# Reading a minibinder interface on a DUF4262 protein

A loop tryptophan, with an isoleucine, a phenylalanine and a proline for company, forms a hydrophobic patch on this target, a DUF4262 domain-containing protein from Gammaproteobacteria. A 63-residue minibinder lays its first helix across that patch. All structures and binding outcomes here are computational estimates, and none has been measured.

Target sequence: MSKSEIKENIEECGWHFLFVFDPNGEHEDFSYSVGLEEKFDHPEIIIFGLKKDSAHAIIADIVEDIKSGVKMEPNTKLGNVIGGGFEVMFKPIISSAYKEYLGTAVDYYGREFRALVMFWPDKSNLLPTEKGCEVTVQDEALAIV

Starting binder: MTREEMKEVPLALALAQYYGEEPSPELRRAFEQILADFRERDPTKQESDEEEEPPATGEKVQS

In silico complex, binder last:
């Protein structure tokens, strides 16, 4: 991954996709965007616990909504973000987590920028922030919002 | 399928995979179409970067 490749994607497509994994298996996989702050005045989006192609497709579709002027409201359950009656919630990332989780974005911007985790639900439409949620692969994200 | 009709497809596929369920051939095909359309519209993004995760916030002393 190079800074010039990231800059090229942002200039041509409006954003760049990153997938982050831990080869030791100690941390959950996550994906995030770079460029939304600069190009669309929208926080970057981070999603934990999805495979690369799924996360890429989901963020790309959300970015199309953002390009059309949608702003994702944080800290409330939202429908119609990912369709199918699924509800999500966006939460701001705490400042102490930026360098550790968003290192490439930190290097790209060289300044402050906003970032939101999107939490996605289990098959019963329960988010990790709710009791009884069956999906646990996002639990690491709860510690940084 | 329109973009709106396909919006749910990536998460629906991901949930089937998470629960160890076989996605239907129709769901799998719809997801593959989304990925193909994505690459066609934006040829500079067909290569997804992979990145080794940075050290955890839990701070580890190297042994």
């Amino acid at each position: 991954m190079s800074k010039s490749e990231i800059k090229e994607n942002i200039e041509e497509c409006g954003w760049h996709f990153l997938f982050v994994f831990d080869p030791n298996g100690e941390h959950e996989d996550f994906s995030y965007s770079v460029g939304l702050e600069e190009k669309f005045d929208h926080p970057e989006i981070i999603i934990f616990g999805l495979k690369k192609d799924s996360a890429h497709a989901i963020i790309a579709d959300i970015v199309e909504d953002i390009k059309s002027g949608v702003k994702m409201e944080p800290n409330t359950k939202l429908g119609n973000v990912i369709g199918g009656g699924f509800e999500v919630m966006f939460k701001p990332i705490i400042s102490s987590a930026y360098k550790e989780y968003l290192g490439t974005a930190v290097d790209y911007y060289g300044r402050e920028f906003r970032a939101l985790v999107m939490f996605w639900p289990d098959k019963s439409n329960l988010l990790p922030t709710e009791k009884g949620c069956e999906v646990t692969v996002q639990d690491e994200a709860l510690a940084i919002v | 399928m329109t973009r709106e009709e396909m919006k749910e497809v990536p998460l629906a596929l991901a949930l089937a995979q998470y629960y160890g369920e076989e996605p239907s051939p129709e769901l799998r095909r719809a997801f593959e179409q989304i990925l193909a359309d994505f690459r066609e519209r934006d040829p500079t993004k067909q290569e997804s970067d992979e990145e080794e995760e940075p050290p955890a916030t839990g701070e580890k002393v190297q042994s």

Mutations always refer to the binder. Each mutant is made from, and compared with, the best design so far.

## The two helices

Phe31Ile, in helix 2, lowers predicted affinity. The phenylalanine lies against target Asp53 and Ser54, whereas isoleucine reaches only Asp53. The binder also shifts, losing the backbone hydrogen bond from its Glu8 to target Ile82. A flat ring may cover this surface better than a short, branched chain.

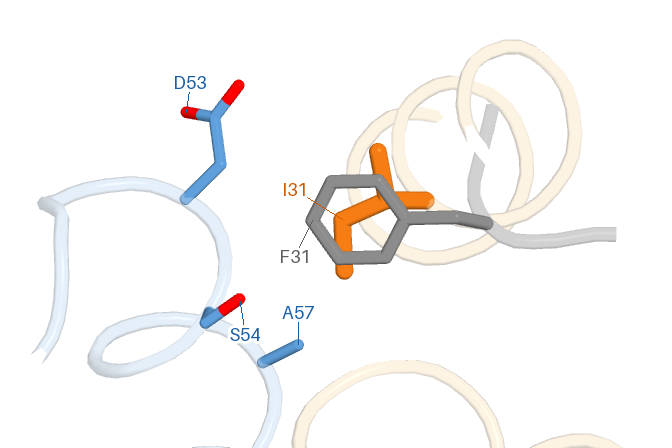
Phe31Ile, with the old side chain in gray, the new one in orange, and target Asp53, Ser54 and Ala57 in blue. Dashes in these pictures mark polar contacts in a single prediction; a bond that most other predictions lack is treated as absent in the text.

With Leu13Ser and Leu15Arg in helix 1 and Glu51Lys in a loop, predicted affinity is far lower. The mutant cannot be placed reliably on the target. Beforehand, binder Leu13 and Glu51 have little contact, while Leu15 rests on target Phe86, Trp120 and Asp122. Forcing a charge against that largely hydrophobic patch is a plausible cause, though it is not tested alone.

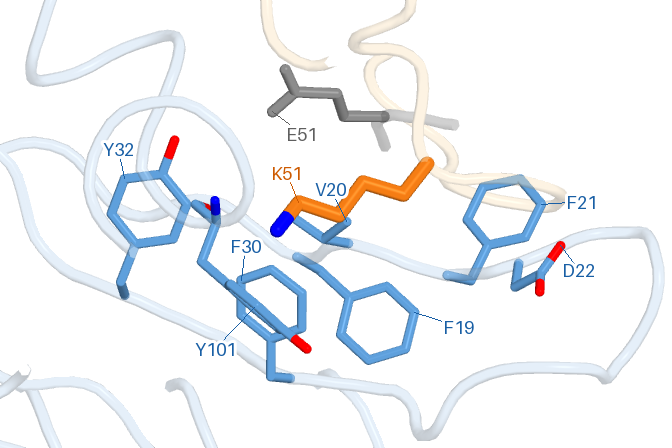
Glu51Lys, overlaid on the earlier pose, with target Phe19, Val20, Phe21 and Asp22.

Tyr18Asp, in helix 1, gives lower predicted affinity. Tyrosine hydrogen-bonds to the backbone of target Glu134 and Thr136 and leans on Val135 and Val137. Aspartate only grazes those valines, and a short, acidic side chain probably suits this loop poorly.

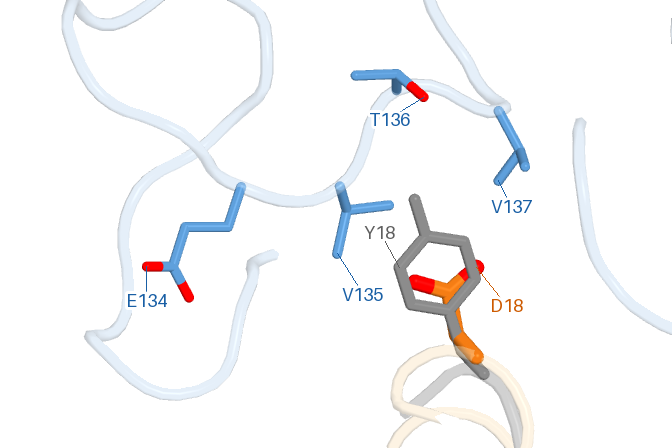
Tyr18Asp beside target Glu134, Val135, Thr136 and Val137.

Leu11Phe, also in helix 1, gives higher predicted affinity and is carried forward. Leucine contacts target Ile82, Phe86, Trp120 and Pro121, and phenylalanine keeps these while adding Ile58. The ring may fit the patch better in this design, but the pose and neighboring contacts change too, so size need not be the reason.

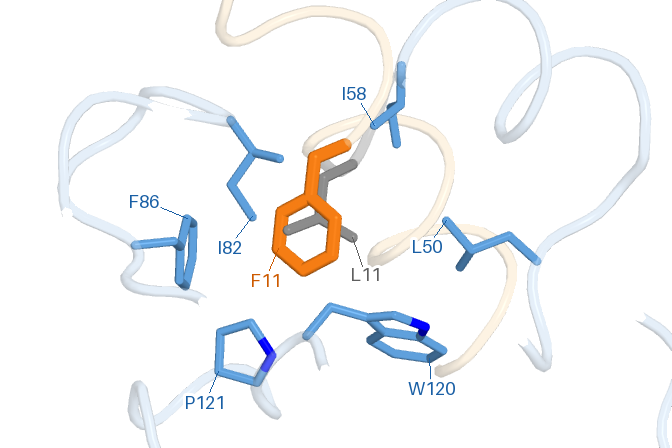
Leu11Phe among target Ile58, Ile82, Phe86, Trp120 and Pro121.

## The loop, the strands and the start of helix 1

Combining Thr44Gln in the long loop with Pro54Asp and Gln62Glu in the strands leaves predicted affinity about the same, so none is kept. Position 44 trades a hydrogen bond to target Asn9 for bonds to His16 and the Phe17 backbone. Position 54 moves from target Asp22 and Pro23 to Val20, and position 62 has no lasting contact either way.

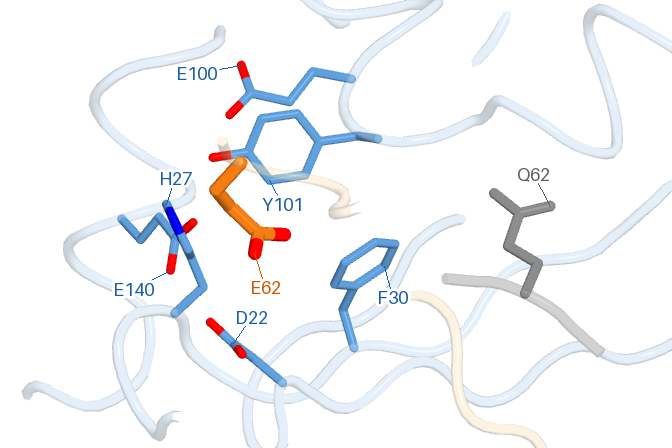
Gln62Glu, with the old binder overlaid on the new pose, and target His27, Phe30, Glu100 and Tyr101.

Predicted affinity is far lower for Phe11Gln, Thr44Gln and Lys60Leu together. Gln11 retains only target Ile82 and Trp120, while Gln44 bonds to the backbone of target Trp15 and Phe17. In strand 2, Leu60 loses lysine's bond to the target Glu28 backbone but adds Tyr101. A polar amide in the hydrophobic patch is the likeliest problem, although this mutant cannot isolate it.

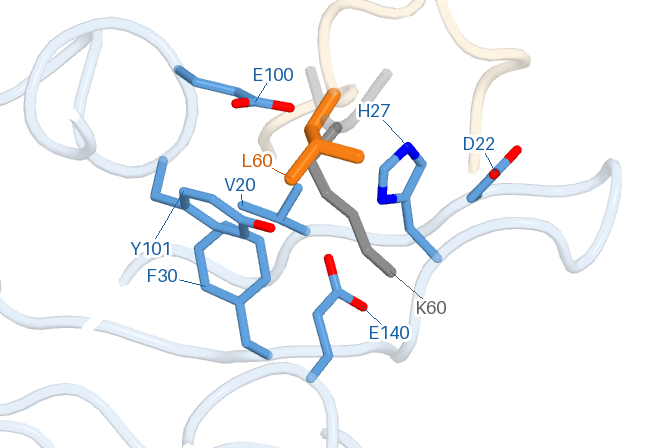
Lys60Leu with target Val20, His27, Phe30 and Tyr101.

Arg3Lys makes no appreciable difference to predicted affinity and is set aside. At the start of helix 1, arginine forms salt bridges with target Asp61 and Asp65, whereas lysine finds no stable partner. The contacts do not explain why that loss costs so little.

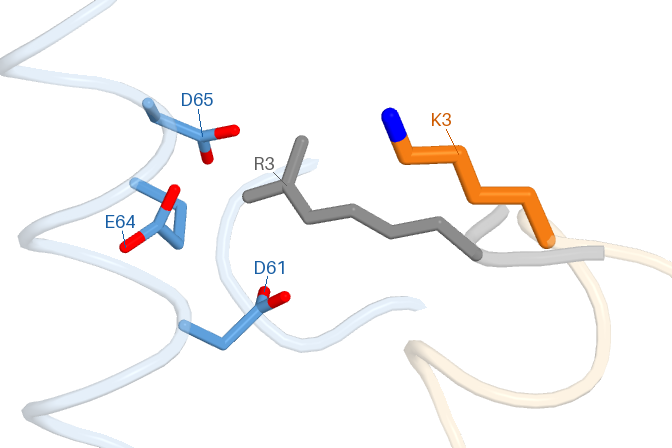
Arg3Lys near target Asp61, Glu64 and Asp65.

One turn along, Lys7Tyr lowers predicted affinity. Lysine's salt bridges to target Asp61 and Asp65 give way to a ring resting on Asp61. The binder shifts, and its Arg3 loses hold of target Asp61 and Glu64. This acidic stretch seems to prefer a positive charge at position 7.

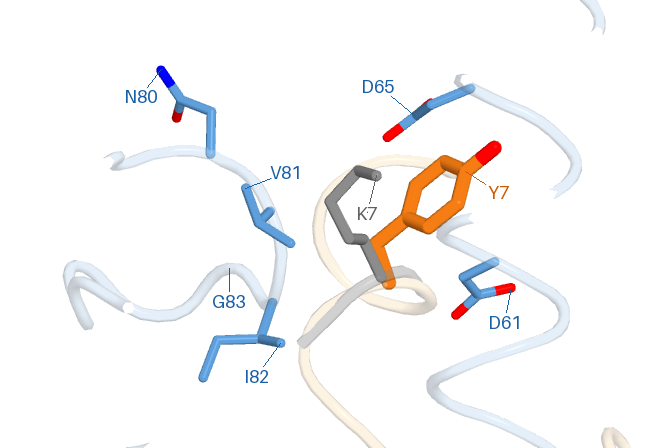
Lys7Tyr with target Asp61, Asp65, Asn80 and Gly83.

For Lys60Leu alone, predicted affinity is essentially unchanged, and lysine stays. Its contacts with target Val20, His27, Glu28 and Phe30 are exchanged for leucine's contact with Glu100 in a shifted pose. That tolerance strengthens the suspicion of Phe11Gln in the earlier combination.

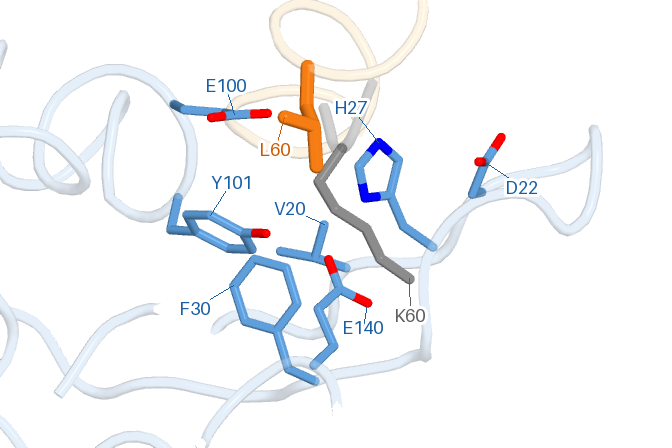
Lys60Leu with target Val20, His27, Phe30 and Glu100.

## The target's central helix and strand face

Lys45Phe, in the long loop, raises predicted affinity and joins Phe11 in the best design so far. Lysine only brushes target His56, but phenylalanine settles against His56 and Ala60 as binder Phe38 gives up His56. Nearby, binder Pro43 gains target Glu12 and Cys13, and binder Thr44 gains target Trp15. The ring probably helps seat the loop by covering the helix surface.

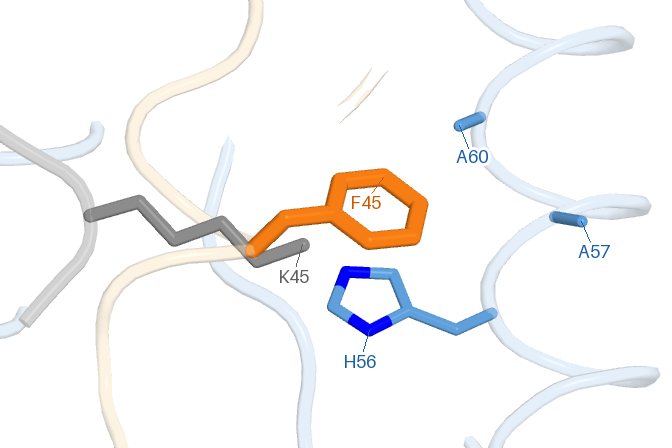
Lys45Phe, with the old binder overlaid on the new pose, and target His56, Ala57 and Ala60.

Glu59Arg, in strand 2, leaves predicted affinity about level and is not kept. Glutamate has no persistent contact, while arginine lies along target Val20, Phe21, Asp22, His27 and Phe30 and pairs with Glu140. Binder Pro54 meanwhile loses target Phe21, Asp22 and Pro23, so gains and losses may cancel.

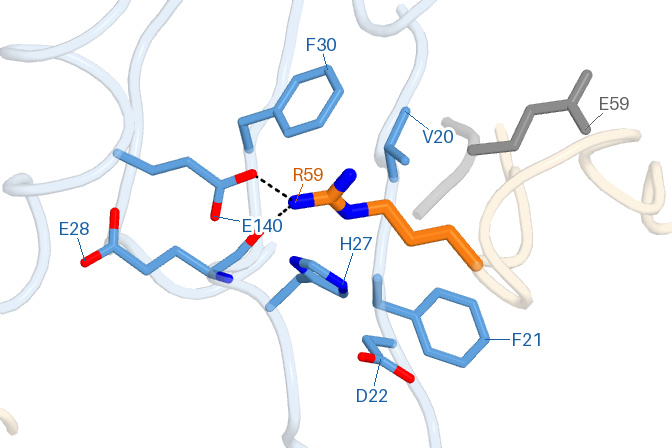
Glu59Arg, with the old binder overlaid on the new pose, and target Val20, His27, Phe30 and Glu140.

Ala14Gly, Leu35Phe and Glu53Lys together lower predicted affinity. Position 14 still skims target Leu50 and Ser54, and position 35 still rests on target Asp53. Binder Lys53 gains a backbone bond to target Phe21 and a salt bridge to Glu100, while binder Pro54 loses contacts. Glycine may destabilize helix 1, but the contacts identify no clear cause.

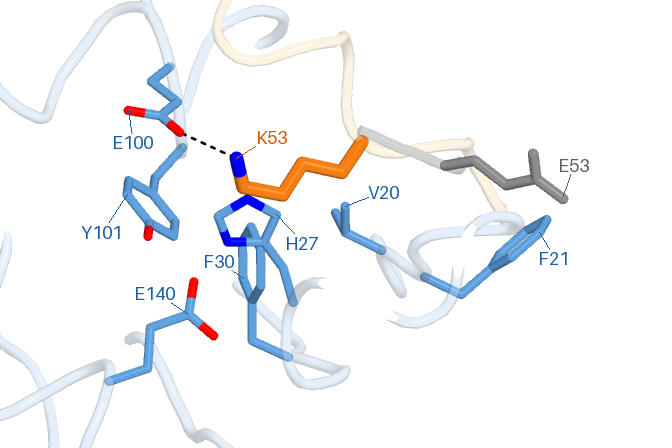
Glu53Lys, with the old binder overlaid on the new pose, and target Phe21, His27, Glu100 and Tyr101.

The mutant carrying Arg3Lys, Phe31Tyr and Pro54Asp has lower predicted affinity. Lys3 loses arginine's salt bridges, Tyr31 hydrogen-bonds to target Ser54 but leaves Asp53, and Asp54 swaps proline's contacts for a glancing one with target Val20. The mutations at 3 and 54 are tolerated in earlier mutants, which points tentatively to the tyrosine.

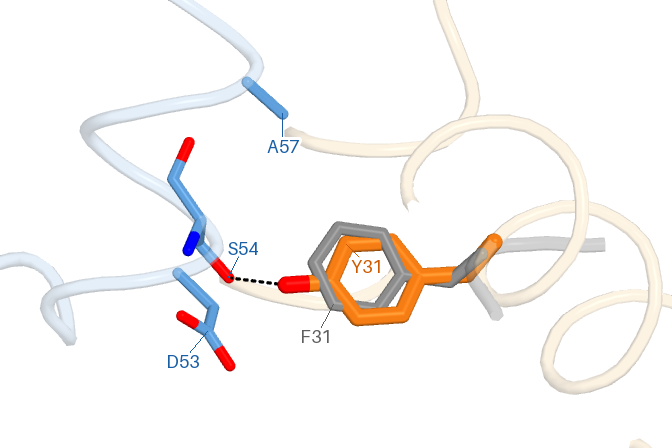
Phe31Tyr beside target Asp53, Ser54 and Ala57.

The mutant carrying Pro10Leu, Pro54Asp and Glu59Arg has higher predicted affinity, and all three mutations are kept. Leu10 touches target Ala57 and Ile58 just as proline does, while Asp54 gives up most contact. Arg59 forms salt bridges with target Glu100 and Glu140, and binder Met6 and Lys7 gain contact with target Asp61. Leucine may make helix 1 more regular, and replacing Pro54 may make room for the arginine. Glu59Arg alone is neutral, and no single mutation can take the credit.

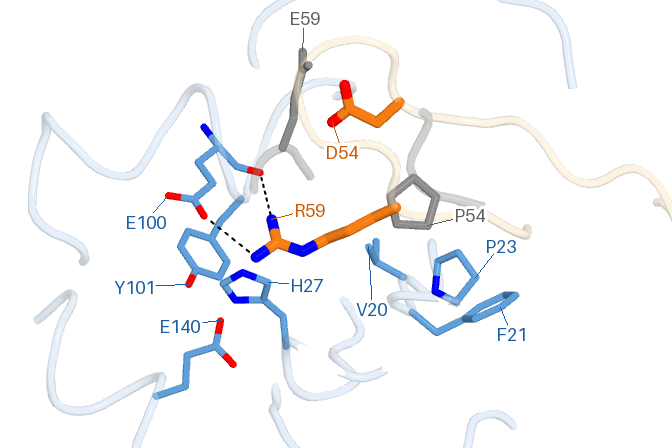
Glu59Arg and Pro54Asp, with the old binder overlaid on the new pose, and target Phe21, His27, Glu100 and Glu140.

## Along helix 1

With Tyr18Lys, predicted affinity holds roughly steady, and tyrosine stays. Lysine keeps contact with target Trp120, loses Val135 and Val137, and bonds to the backbone of Gly49 in place of Thr136. Set beside aspartate, this suggests that reach, or avoiding negative charge, matters more than the ring.

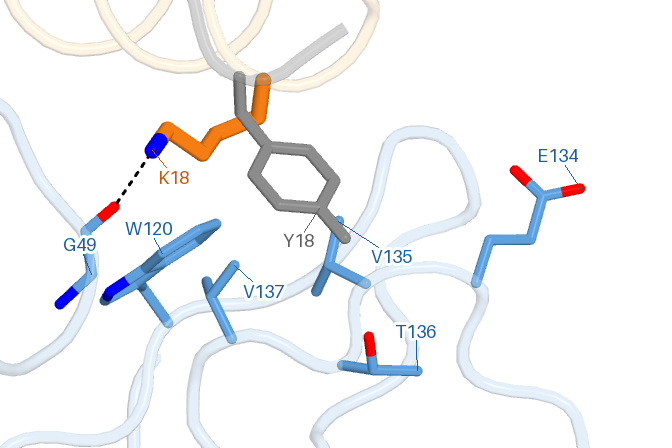
Tyr18Lys with target Gly49, Trp120, Val135 and Thr136.

In this background, Arg3Lys again leaves predicted affinity about the same and is not adopted. This time lysine forms salt bridges with target Asp61, Glu64 and Asp65, much as arginine does with the aspartates. The outcome is similar with or without these bridges, so they probably contribute little.

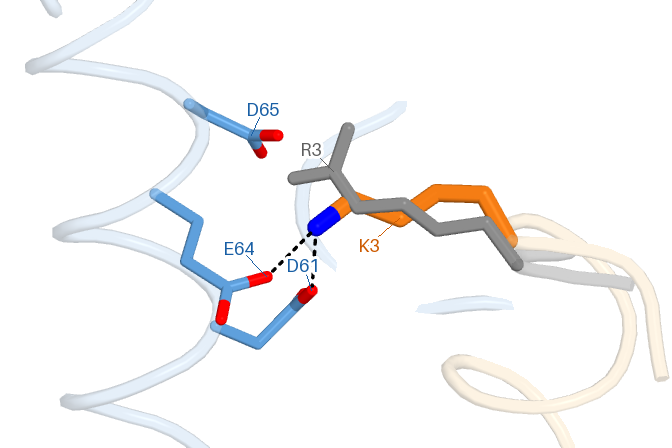
Arg3Lys beside target Asp61, Glu64 and Asp65.

Phe11Val produces little change in predicted affinity, so phenylalanine remains. Valine keeps target Phe86 and adds Gly83, but loses Ile82, Trp120 and Pro121. The contacts do not account for this tolerance, though a nonpolar side chain may suffice in this background.

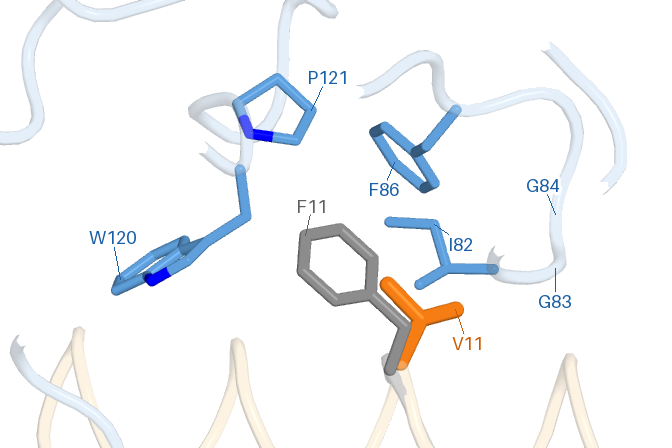
Phe11Val among target Ile82, Gly83, Phe86 and Trp120.

## The interface as a whole

The best design overall carries Pro10Leu, Leu11Phe, Lys45Phe, Pro54Asp and Glu59Arg. Its predicted affinity is far higher than the starting binder's, and its interface is modelled with confidence.

Final binder: MTREEMKEVLFALALAQYYGEEPSPELRRAFEQILADFRERDPTFQESDEEEEDPATGRKVQS

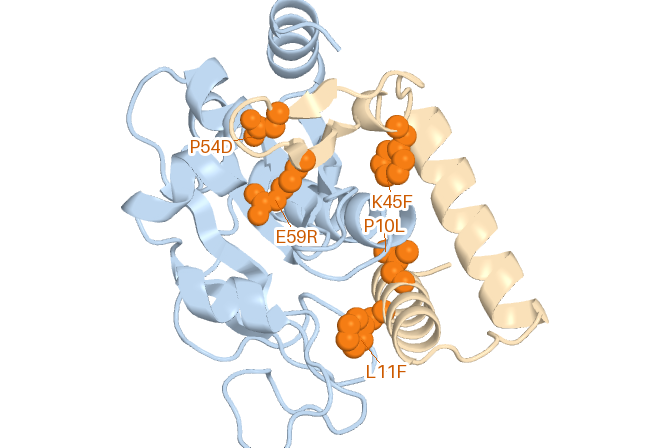
The final complex, with the target in pale blue, the binder in pale orange and side chains that differ from the start as orange spheres.

The predictions favor nonpolar side chains at binder positions 11 and 15, against target Phe86 and Trp120, and a lysine at 7 facing target Asp61 and Asp65. They favor phenylalanine at 31 and 45 along the target's central helix, and a long side chain such as tyrosine or lysine at 18. Binder Leu10, Asp54 and Arg59 are supported as a set, while positions 3 and 60 tolerate the substitutions tried.

They disfavor tyrosine at 7, aspartate at 18 and isoleucine at 31. On the weaker evidence of combined mutations, they also argue against polar or charged residues at 11 and 15, glycine at 14 and tyrosine at 31.